Designing a minibinder against an alpha-type protein kinase domain

The target was an alpha-type protein kinase domain-containing protein from Gammaproteobacteria.

Target sequence: MTTRQEQYIRDNILPGQVLRLFCQFTTPAKNKHLLLVGIEPSPLLFMVNSQIHPYVRSRAHLKSCQVLLKASEHFFLAHDSYVDCRNVCTNFSLDDLIMQVHRDARRLKGFINEEAQEQVIAAIKACPVLEKHYQNLILAELAELEAF

Starting binder sequence: SVVARQSVKLLQLLDAEDYGAARELLASFIAGGPPDDVEKVLAIVAMYLKESGGLSAEEKAELRRRDYEDEDPYPKYKNGNDPNTPEYYERLRQ

Predicted structure:
């Protein structure tokens, strides 16, 4: 059972959006910005970080999995950010996303632009450490987003 | 999708307080877009305006900055799931 407002939120949580979400799976549990890259059968997200971790910077095959989001092109970012395409976060249900956005609509930040979407797709295709199953699911969903 | 592209463009214009361009884009989309897609774009805009309407660009920038004050530059994952360790990649190979 959902309220009318929850139904609007459900209809407007779409791949390509950055959300600010409370993450119970980090140490400590904290809010993070994440990019939604899949919804079916469950939400798939990539971390959006302000810095590239030193472990990654020294390893070209991991660094190639990072996609720059320019703050000058994305109004909802306070600074340039990096989408980490190495692994997918599967720790959220759609109901959890809806509940968090319902409590604070500012958690739904905005869509990455077409150039950034193309770079994320390229990074996913080239990333040697992203599990093939998730690579296939995400590419199918992002390809539909770019269909025009 | 059309919804995603229109929503991004519209929100960018609203954040920049370019209300003339935002109104023109929205009017064009309403006139030519499928009713279900138009409704989705309007719902996104309504949610954005509910939370940020009446704020200056400087106030919006302050809220964005405050969102990051206790956010780490990259996450610290629980043991076994940290892609910043060799152990993570060893498990992927199995």
């Amino acid at each position: 059972m959902t309220t009318r407002q929850e139904q609007y939120i459900r209809d407007n949580i779409l791949p390509g959006q950055v959300l600010r979400l409370f993450c119970q799976f980090t140490t400590p549990a904290k809010n993070k910005h994440l990019l939604l890259v899949g919804i079916e059968p469950s939400p798939l997200l990539f971390m959006v970080n302000s810095q590239i971790h030193p472990y990654v910077r020294s390893r070209a095959h991991l660094k190639s999995c990072q996609v720059l989001l320019k703050a000058s092109e994305h109004f909802f970012l306070a600074h340039d950010s990096y989408v980490d395409c190495r692994n997918v976060c599967t720790n959220f249900s759609l109901d959890d996303l809806i509940m968090q956005v319902h409590r604070d609509a500012r958690r739904l930040k905005g869509f990455i632009n077409e150039e950034a979407q193309e770079q994320v797709i390229a990074a996913i295709k080239a990333c040697p450490v992203l599990e093939k199953h998730y690579q296939n699911l995400i590419l199918a969903e992002l390809a539909e987003l770019e269909a025009f | 999708s059309v919804v995603a592209r229109q929503s991004v463009k519209l929100l960018q214009l609203l954040d920049a307080e370019d209300y003339g361009a935002a109104r023109e884009l929205l009017a064009s989309f309403i006139a030519g877009g499928p009713p279900d897609d138009v409704e989705k774009v309007l719902a996104i805009v309504a949610m954005y305006l509910k939370e940020s309407g009446g704020l200056s660009a400087e106030e919006k920038a302050e809220l964005r900055r405050r969102d990051y004050e206790d956010e780490d530059p990259y996450p610290k994952y629980k043991n076994g799931n940290d892609p910043n360790t060799p152990e993570y990649y060893e498990r992927l190979r199995q």

All structures and binding effects here were computed rather than measured, and they could be mistaken.

The first step put histidine in place of Gln12 and arginine in place of Leu63, and these mutations were predicted to reinforce the interaction. In the binder's first helix, His12 stayed against the target's Phe75 but lost glutamine's backbone hydrogen bond. In the fourth helix, Arg63 lay against the target's Arg106 as leucine had, despite the like charges. Neither contact explained the gain, which may have come from a shift in pose that let the binder's Ser7 hydrogen-bond to the target's Asn12. This became the working design.

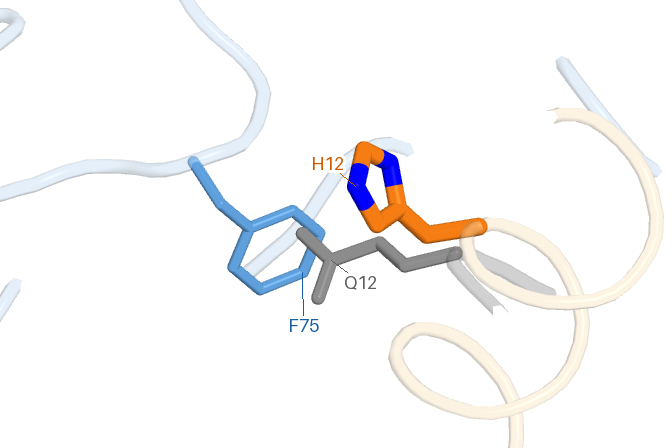
Histidine in place of Gln12 near the target's Phe75, with the old side chain gray, the new one orange and target residues blue. Each close-up shows one of several predicted models, with close polar atoms joined by dashes; a bond that most other predictions lack is treated as absent in the text.

A variant with asparagine in place of Ser7 and aspartate in place of Glu71 had about the same predicted affinity as the working design. Asn7 preserved the hydrogen bond to the target's Asn12, and Asp71, in the binder's long loop, preserved one to the target's His79. Similar polar groups apparently did the same jobs, and neither was kept.

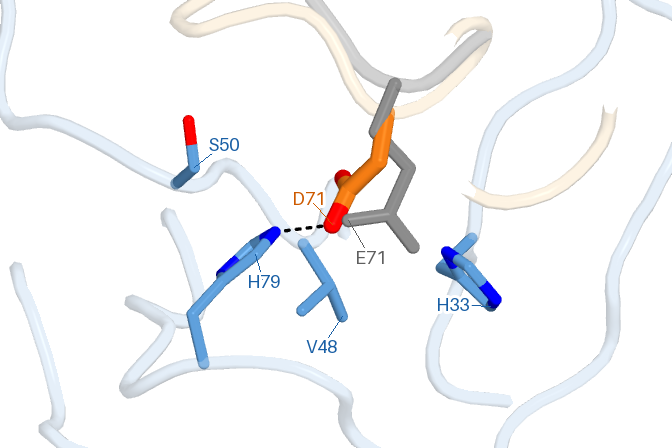
Aspartate in place of Glu71, with the target's His33, Val48, Ser50 and His79.

With aspartate in place of Leu11 and methionine in place of Pro83, the target was expected to be bound far worse. Leu11 had rested on the target's Ala105, whereas aspartate only grazed the target's Phe75, and the pose moved. Met83 retained proline's backbone hydrogen bond to the target's Arg86. That made the first-helix mutation the likelier cause, since a charged group is a poor substitute in a hydrophobic contact. Both were dropped.

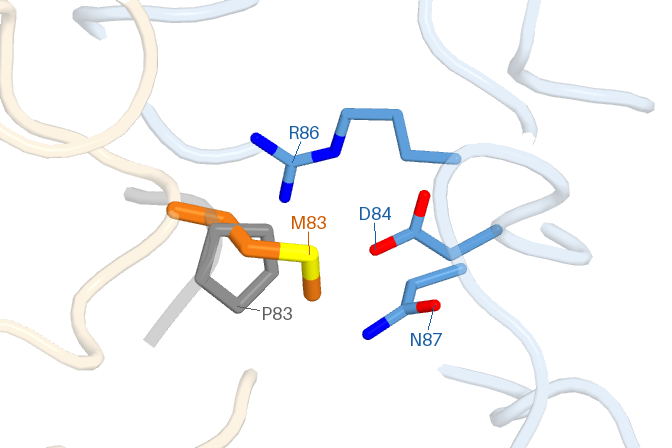
Methionine in place of Pro83, with the target's Asp84, Arg86 and Asn87.

Valine in place of Arg5 and methionine in place of Tyr48 severely undermined the modelled interaction. Val5 still reached the target's Phe111, but Met48, in the third helix, left the target's Arg106 for Ala105 and Leu108. Hydrogen bonds to the target's Tyr8 and Asn12 also disappeared. An aromatic ring can pair well with arginine, so losing tyrosine may have mattered, though the mutations were not tested apart. Neither was kept.

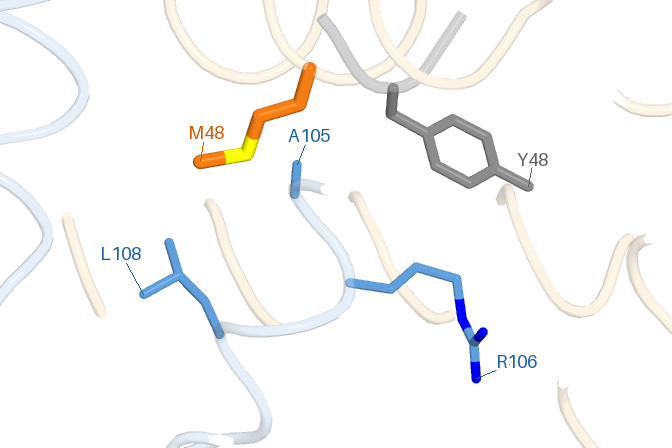
Methionine in place of Tyr48, with the target's Ala105, Arg106 and Leu108.

Next came arginine in place of Ala4 and tyrosine in place of Lys76, which left predicted affinity about level. Arg4 stayed on the target's Phe111 and hydrogen-bonded to Gln117, but the pose shifted and contacts with the target's Asn12 were lost, perhaps cancelling any benefit. Tyr76 held the target's Thr27 backbone to backbone, as lysine had, a bond that needs no particular side chain. The working design stayed as it was.

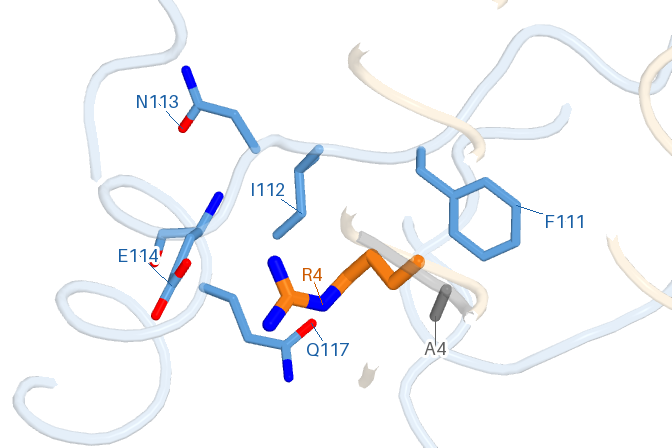
Arginine in place of Ala4, with the target's Phe111, Glu114 and Gln117.

After methionine went in place of Gln6 and leucine in place of Met47, the target was predicted to be bound better than by the working design. Binder position 6 had no stable contact before or after. Leu47, in the third helix, met the target's Ile9 and His102 just as methionine had, and the binder's Lys40 gained a backbone hydrogen bond to the target's Asn12. The less flexible leucine may have suited this site, but the contacts did not settle the cause. Both mutations were carried forward.

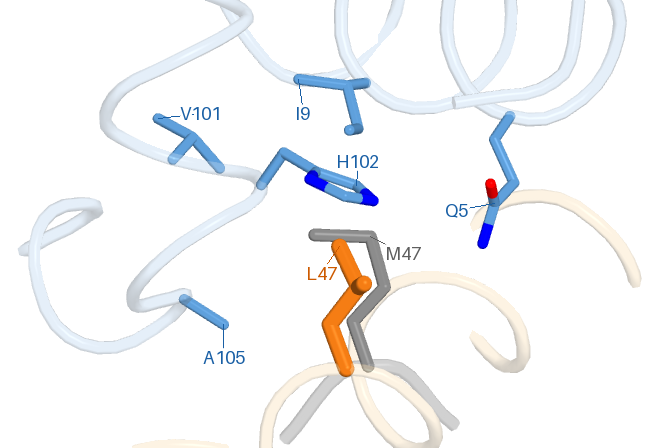
Leucine in place of Met47, with the target's Ile9, Val101, His102 and Ala105.

Glycine in place of Ala43 and arginine in place of Tyr68 left the computed interaction essentially undisturbed. These helical positions all but lost their respective contacts with the target's Tyr8 and Ala78. Meanwhile the binder's Glu39 formed a salt bridge with the target's Arg4, and the binder's Ile44 reached Tyr8, which may have compensated. The pair was not adopted.

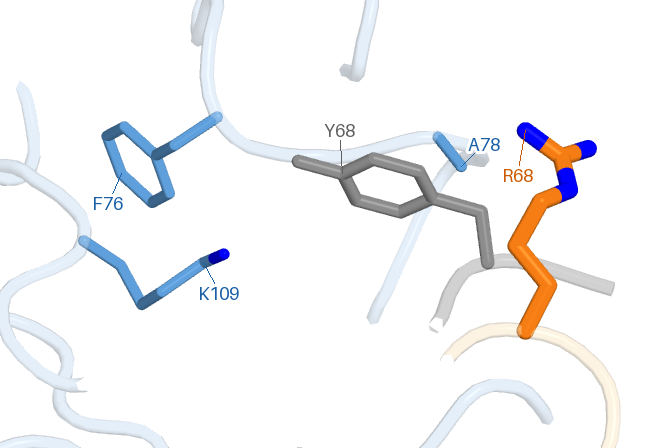
Arginine in place of Tyr68, with the target's Phe76, Ala78 and Lys109.

The variant carrying arginine in place of His12 and proline in place of Lys78 roughly matched the working design in predicted affinity. As the pose shifted, Arg12 left the target's Phe75 and hydrogen-bonded to Gln117 and the backbone of Ile112. Proline, which has no backbone hydrogen to donate, lost the loop's bonds to the target's Gln24 and Phe25. Gains and losses seemed to balance, and neither mutation stayed.

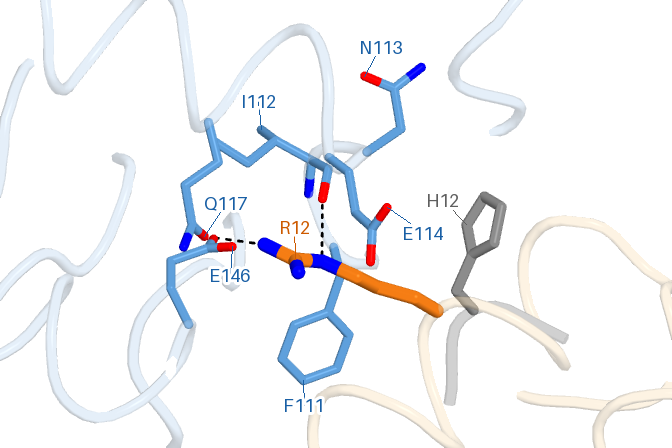
Arginine in place of His12, with the target's Ile112, Glu114 and Gln117.

With serine in place of Lys40 and arginine in place of Tyr89, weaker binding was expected. Ser40, in the third helix, still touched the target's Tyr8 and bonded to Asn12, but gave up the salt bridge with Asp11. In the fifth helix, Tyr89 had lain against the target's Tyr55, Leu62 and Val129 while hydrogen-bonding to Arg86, and arginine kept only Val129. Losing either the charge pair or the well-fitted ring could explain the decline. Both mutations were discarded.

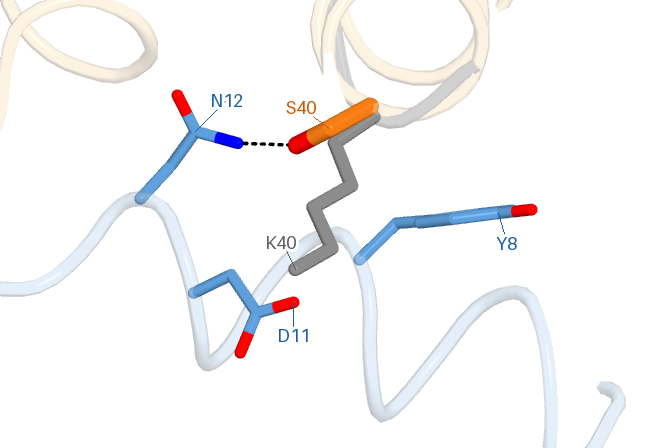
Serine in place of Lys40, with the target's Tyr8, Asp11 and Asn12.

Lysine in place of Glu39 and arginine in place of Tyr77 made little difference to the modelled interaction. Lys39, in the third helix, lost a hydrogen bond to the target's Tyr8 but still leaned on it. Arg77 stayed on the target's Met47 and traded contact with Phe25 for a hydrogen bond to Asn87, while the binder's Pro73 lost its backbone bonds. The exchange appeared even and was not kept.

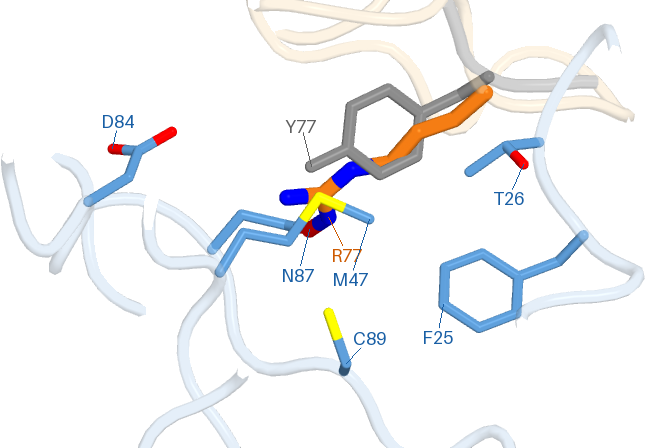
Arginine in place of Tyr77, with the target's Phe25, Met47 and Asn87.

Alanine in place of Pro73 and isoleucine in place of Leu92 gave a variant of similar predicted affinity. Ala73 made the same backbone hydrogen bonds to the target's Ser50 and Gln51, suggesting that the proline ring was dispensable. Ile92, near the binder's end, left the target's Glu131 and only brushed Val129, at no evident cost. The working design was unchanged.

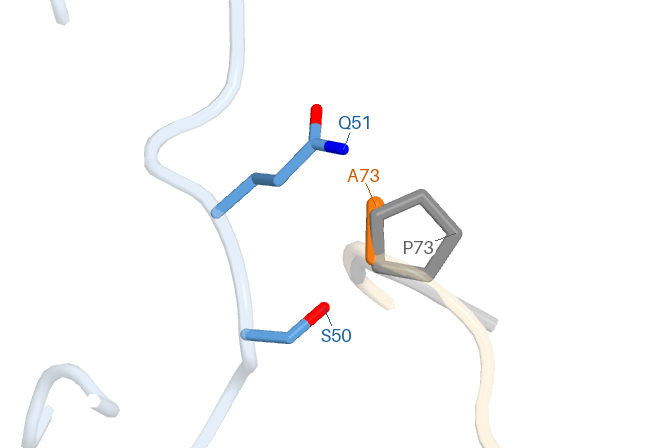
Alanine in place of Pro73, with the target's Ser50 and Gln51.

Following the introduction of leucine in place of both Glu39 and Tyr74, the target was predicted to be held less well. Leu39 had no lasting contact with the target's Tyr8. In the loop, Tyr74 had covered the target's Asn49 and the stretch from Gln51 to Pro54, while the smaller leucine missed Asn49 and Pro54. The pose also moved. Either loss could have been responsible, and the pair was set aside.

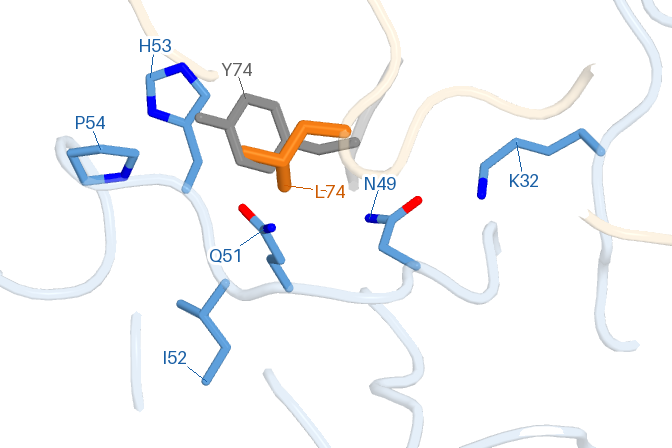
Leucine in place of Tyr74, with the target's Asn49, Gln51, Ile52, His53 and Pro54.

The computed interaction was much the same with leucine in place of Val3 and isoleucine in place of Pro75. Leu3 made fuller contact with the target's Asn12, and Ile75 sat against the target's Thr26 and Met47 as proline had. These nonpolar swaps seemed to fit without adding much, and neither was retained.

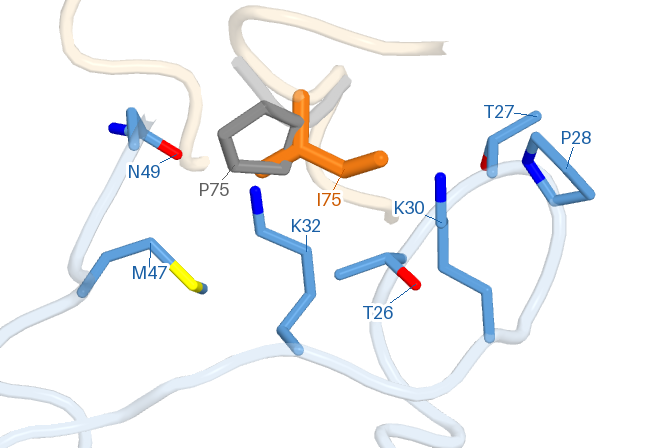
Isoleucine in place of Pro75, with the target's Thr26, Thr27 and Met47.

A variant with proline in place of Ala4 and alanine in place of Glu71 also came out about even in predicted affinity. Pro4 kept alanine's contacts with the target's Asn12, Leu14 and Phe111, and proline is often tolerated near the start of a helix. Ala71 exchanged a hydrogen bond to the target's His33 for contact with His79, suggesting that this loop position did not need an acid. Neither was carried forward.

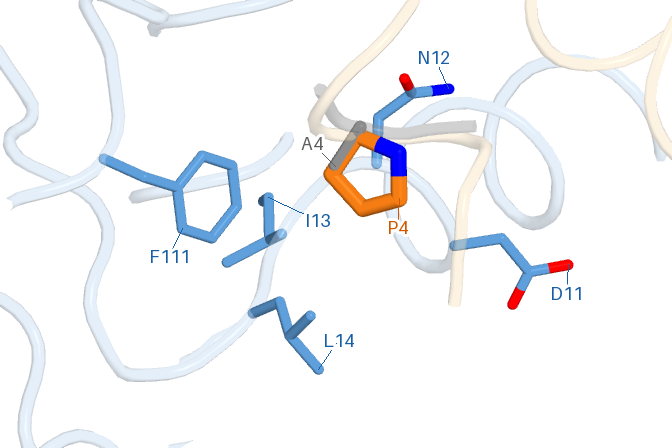
Proline in place of Ala4, with the target's Asn12, Leu14 and Phe111.

With arginine in place of Ala4 and tyrosine in place of Arg5, the target was expected to be bound more weakly. Arg4 again bonded to the target's Gln117, but Tyr5 lost the contact with the target's Phe111, and the pose shifted. Because Arg4 had been tolerated earlier, suspicion fell on tyrosine, although that earlier variant differed at other positions too. Both were dropped.

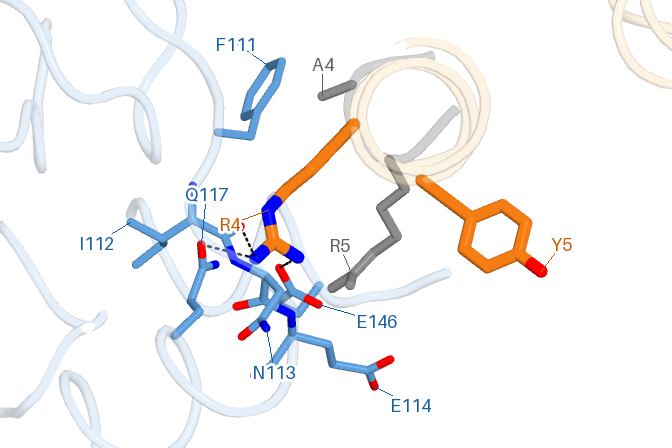
Arginine in place of Ala4 and tyrosine in place of Arg5, with the target's Phe111, Glu114 and Gln117.

Phenylalanine in place of Lys9 and arginine in place of Glu39 undermined the predicted interaction. Binder position 9 had no consistent contact with either side chain. Arg39 lost hold of the target's Tyr8, and the first helix slipped off the target's Asn12. Charge alone seemed an unlikely cause, since lysine had been tolerated at position 39 while still touching Tyr8. Neither mutation was kept.

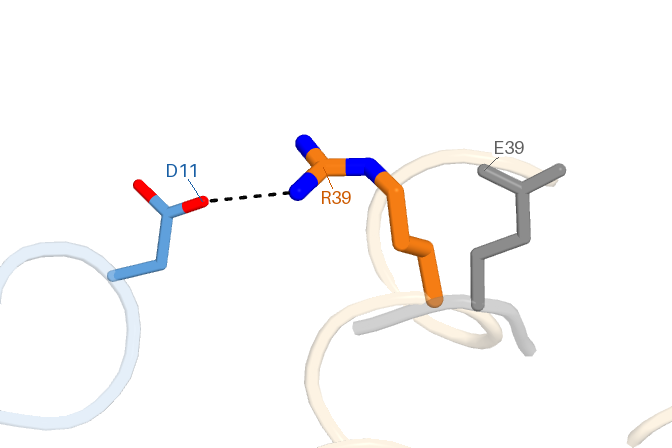
Arginine in place of Glu39, with the target's Asp11.

The best design overall combined methionine in place of Gln6, histidine in place of Gln12, leucine in place of Met47 and arginine in place of Leu63. It was predicted to bind far better than the starting design, with a confidently modelled interface.

Final binder sequence: SVVARMSVKLLHLLDAEDYGAARELLASFIAGGPPDDVEKVLAIVALYLKESGGLSAEEKAERRRRDYEDEDPYPKYKNGNDPNTPEYYERLRQ

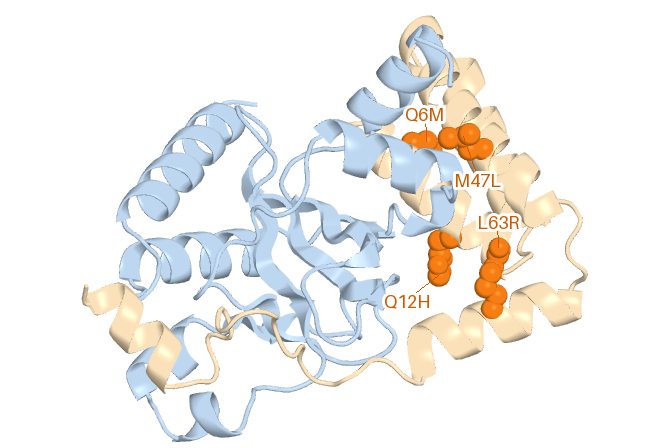
The final complex, with the target pale blue, the binder pale orange and the side chains that differ from the start as orange spheres.

For this target, the predictions favored a binder that gripped with both its helices and its long loop, although paired mutations left each residue's share uncertain. The helices did best with nonpolar Leu11 against the target's Ala105 and Leu108, Leu47 against its Ile9 and His102, and Arg5 beside its Phe111. His12 lay on the target's Phe75, while Tyr48 and Arg63 met its Arg106. The models also favored a positive charge at binder position 40 for the target's Asp11, and a side chain at position 39 that stayed on the target's Tyr8.

Farther along the binder, the predictions favored large aromatics, with Tyr74 spread between the target's Asn49 and Pro54, and Tyr89 against its Tyr55, Leu62 and Val129. Loop positions that bonded through the backbone, such as 73 and 76, accepted other side chains. The changes to avoid, judging by the variants predicted to be weaker, were an acid at binder position 11, removal of the charge at 40, and replacement of Arg5 or the tyrosines at 48, 74 and 89.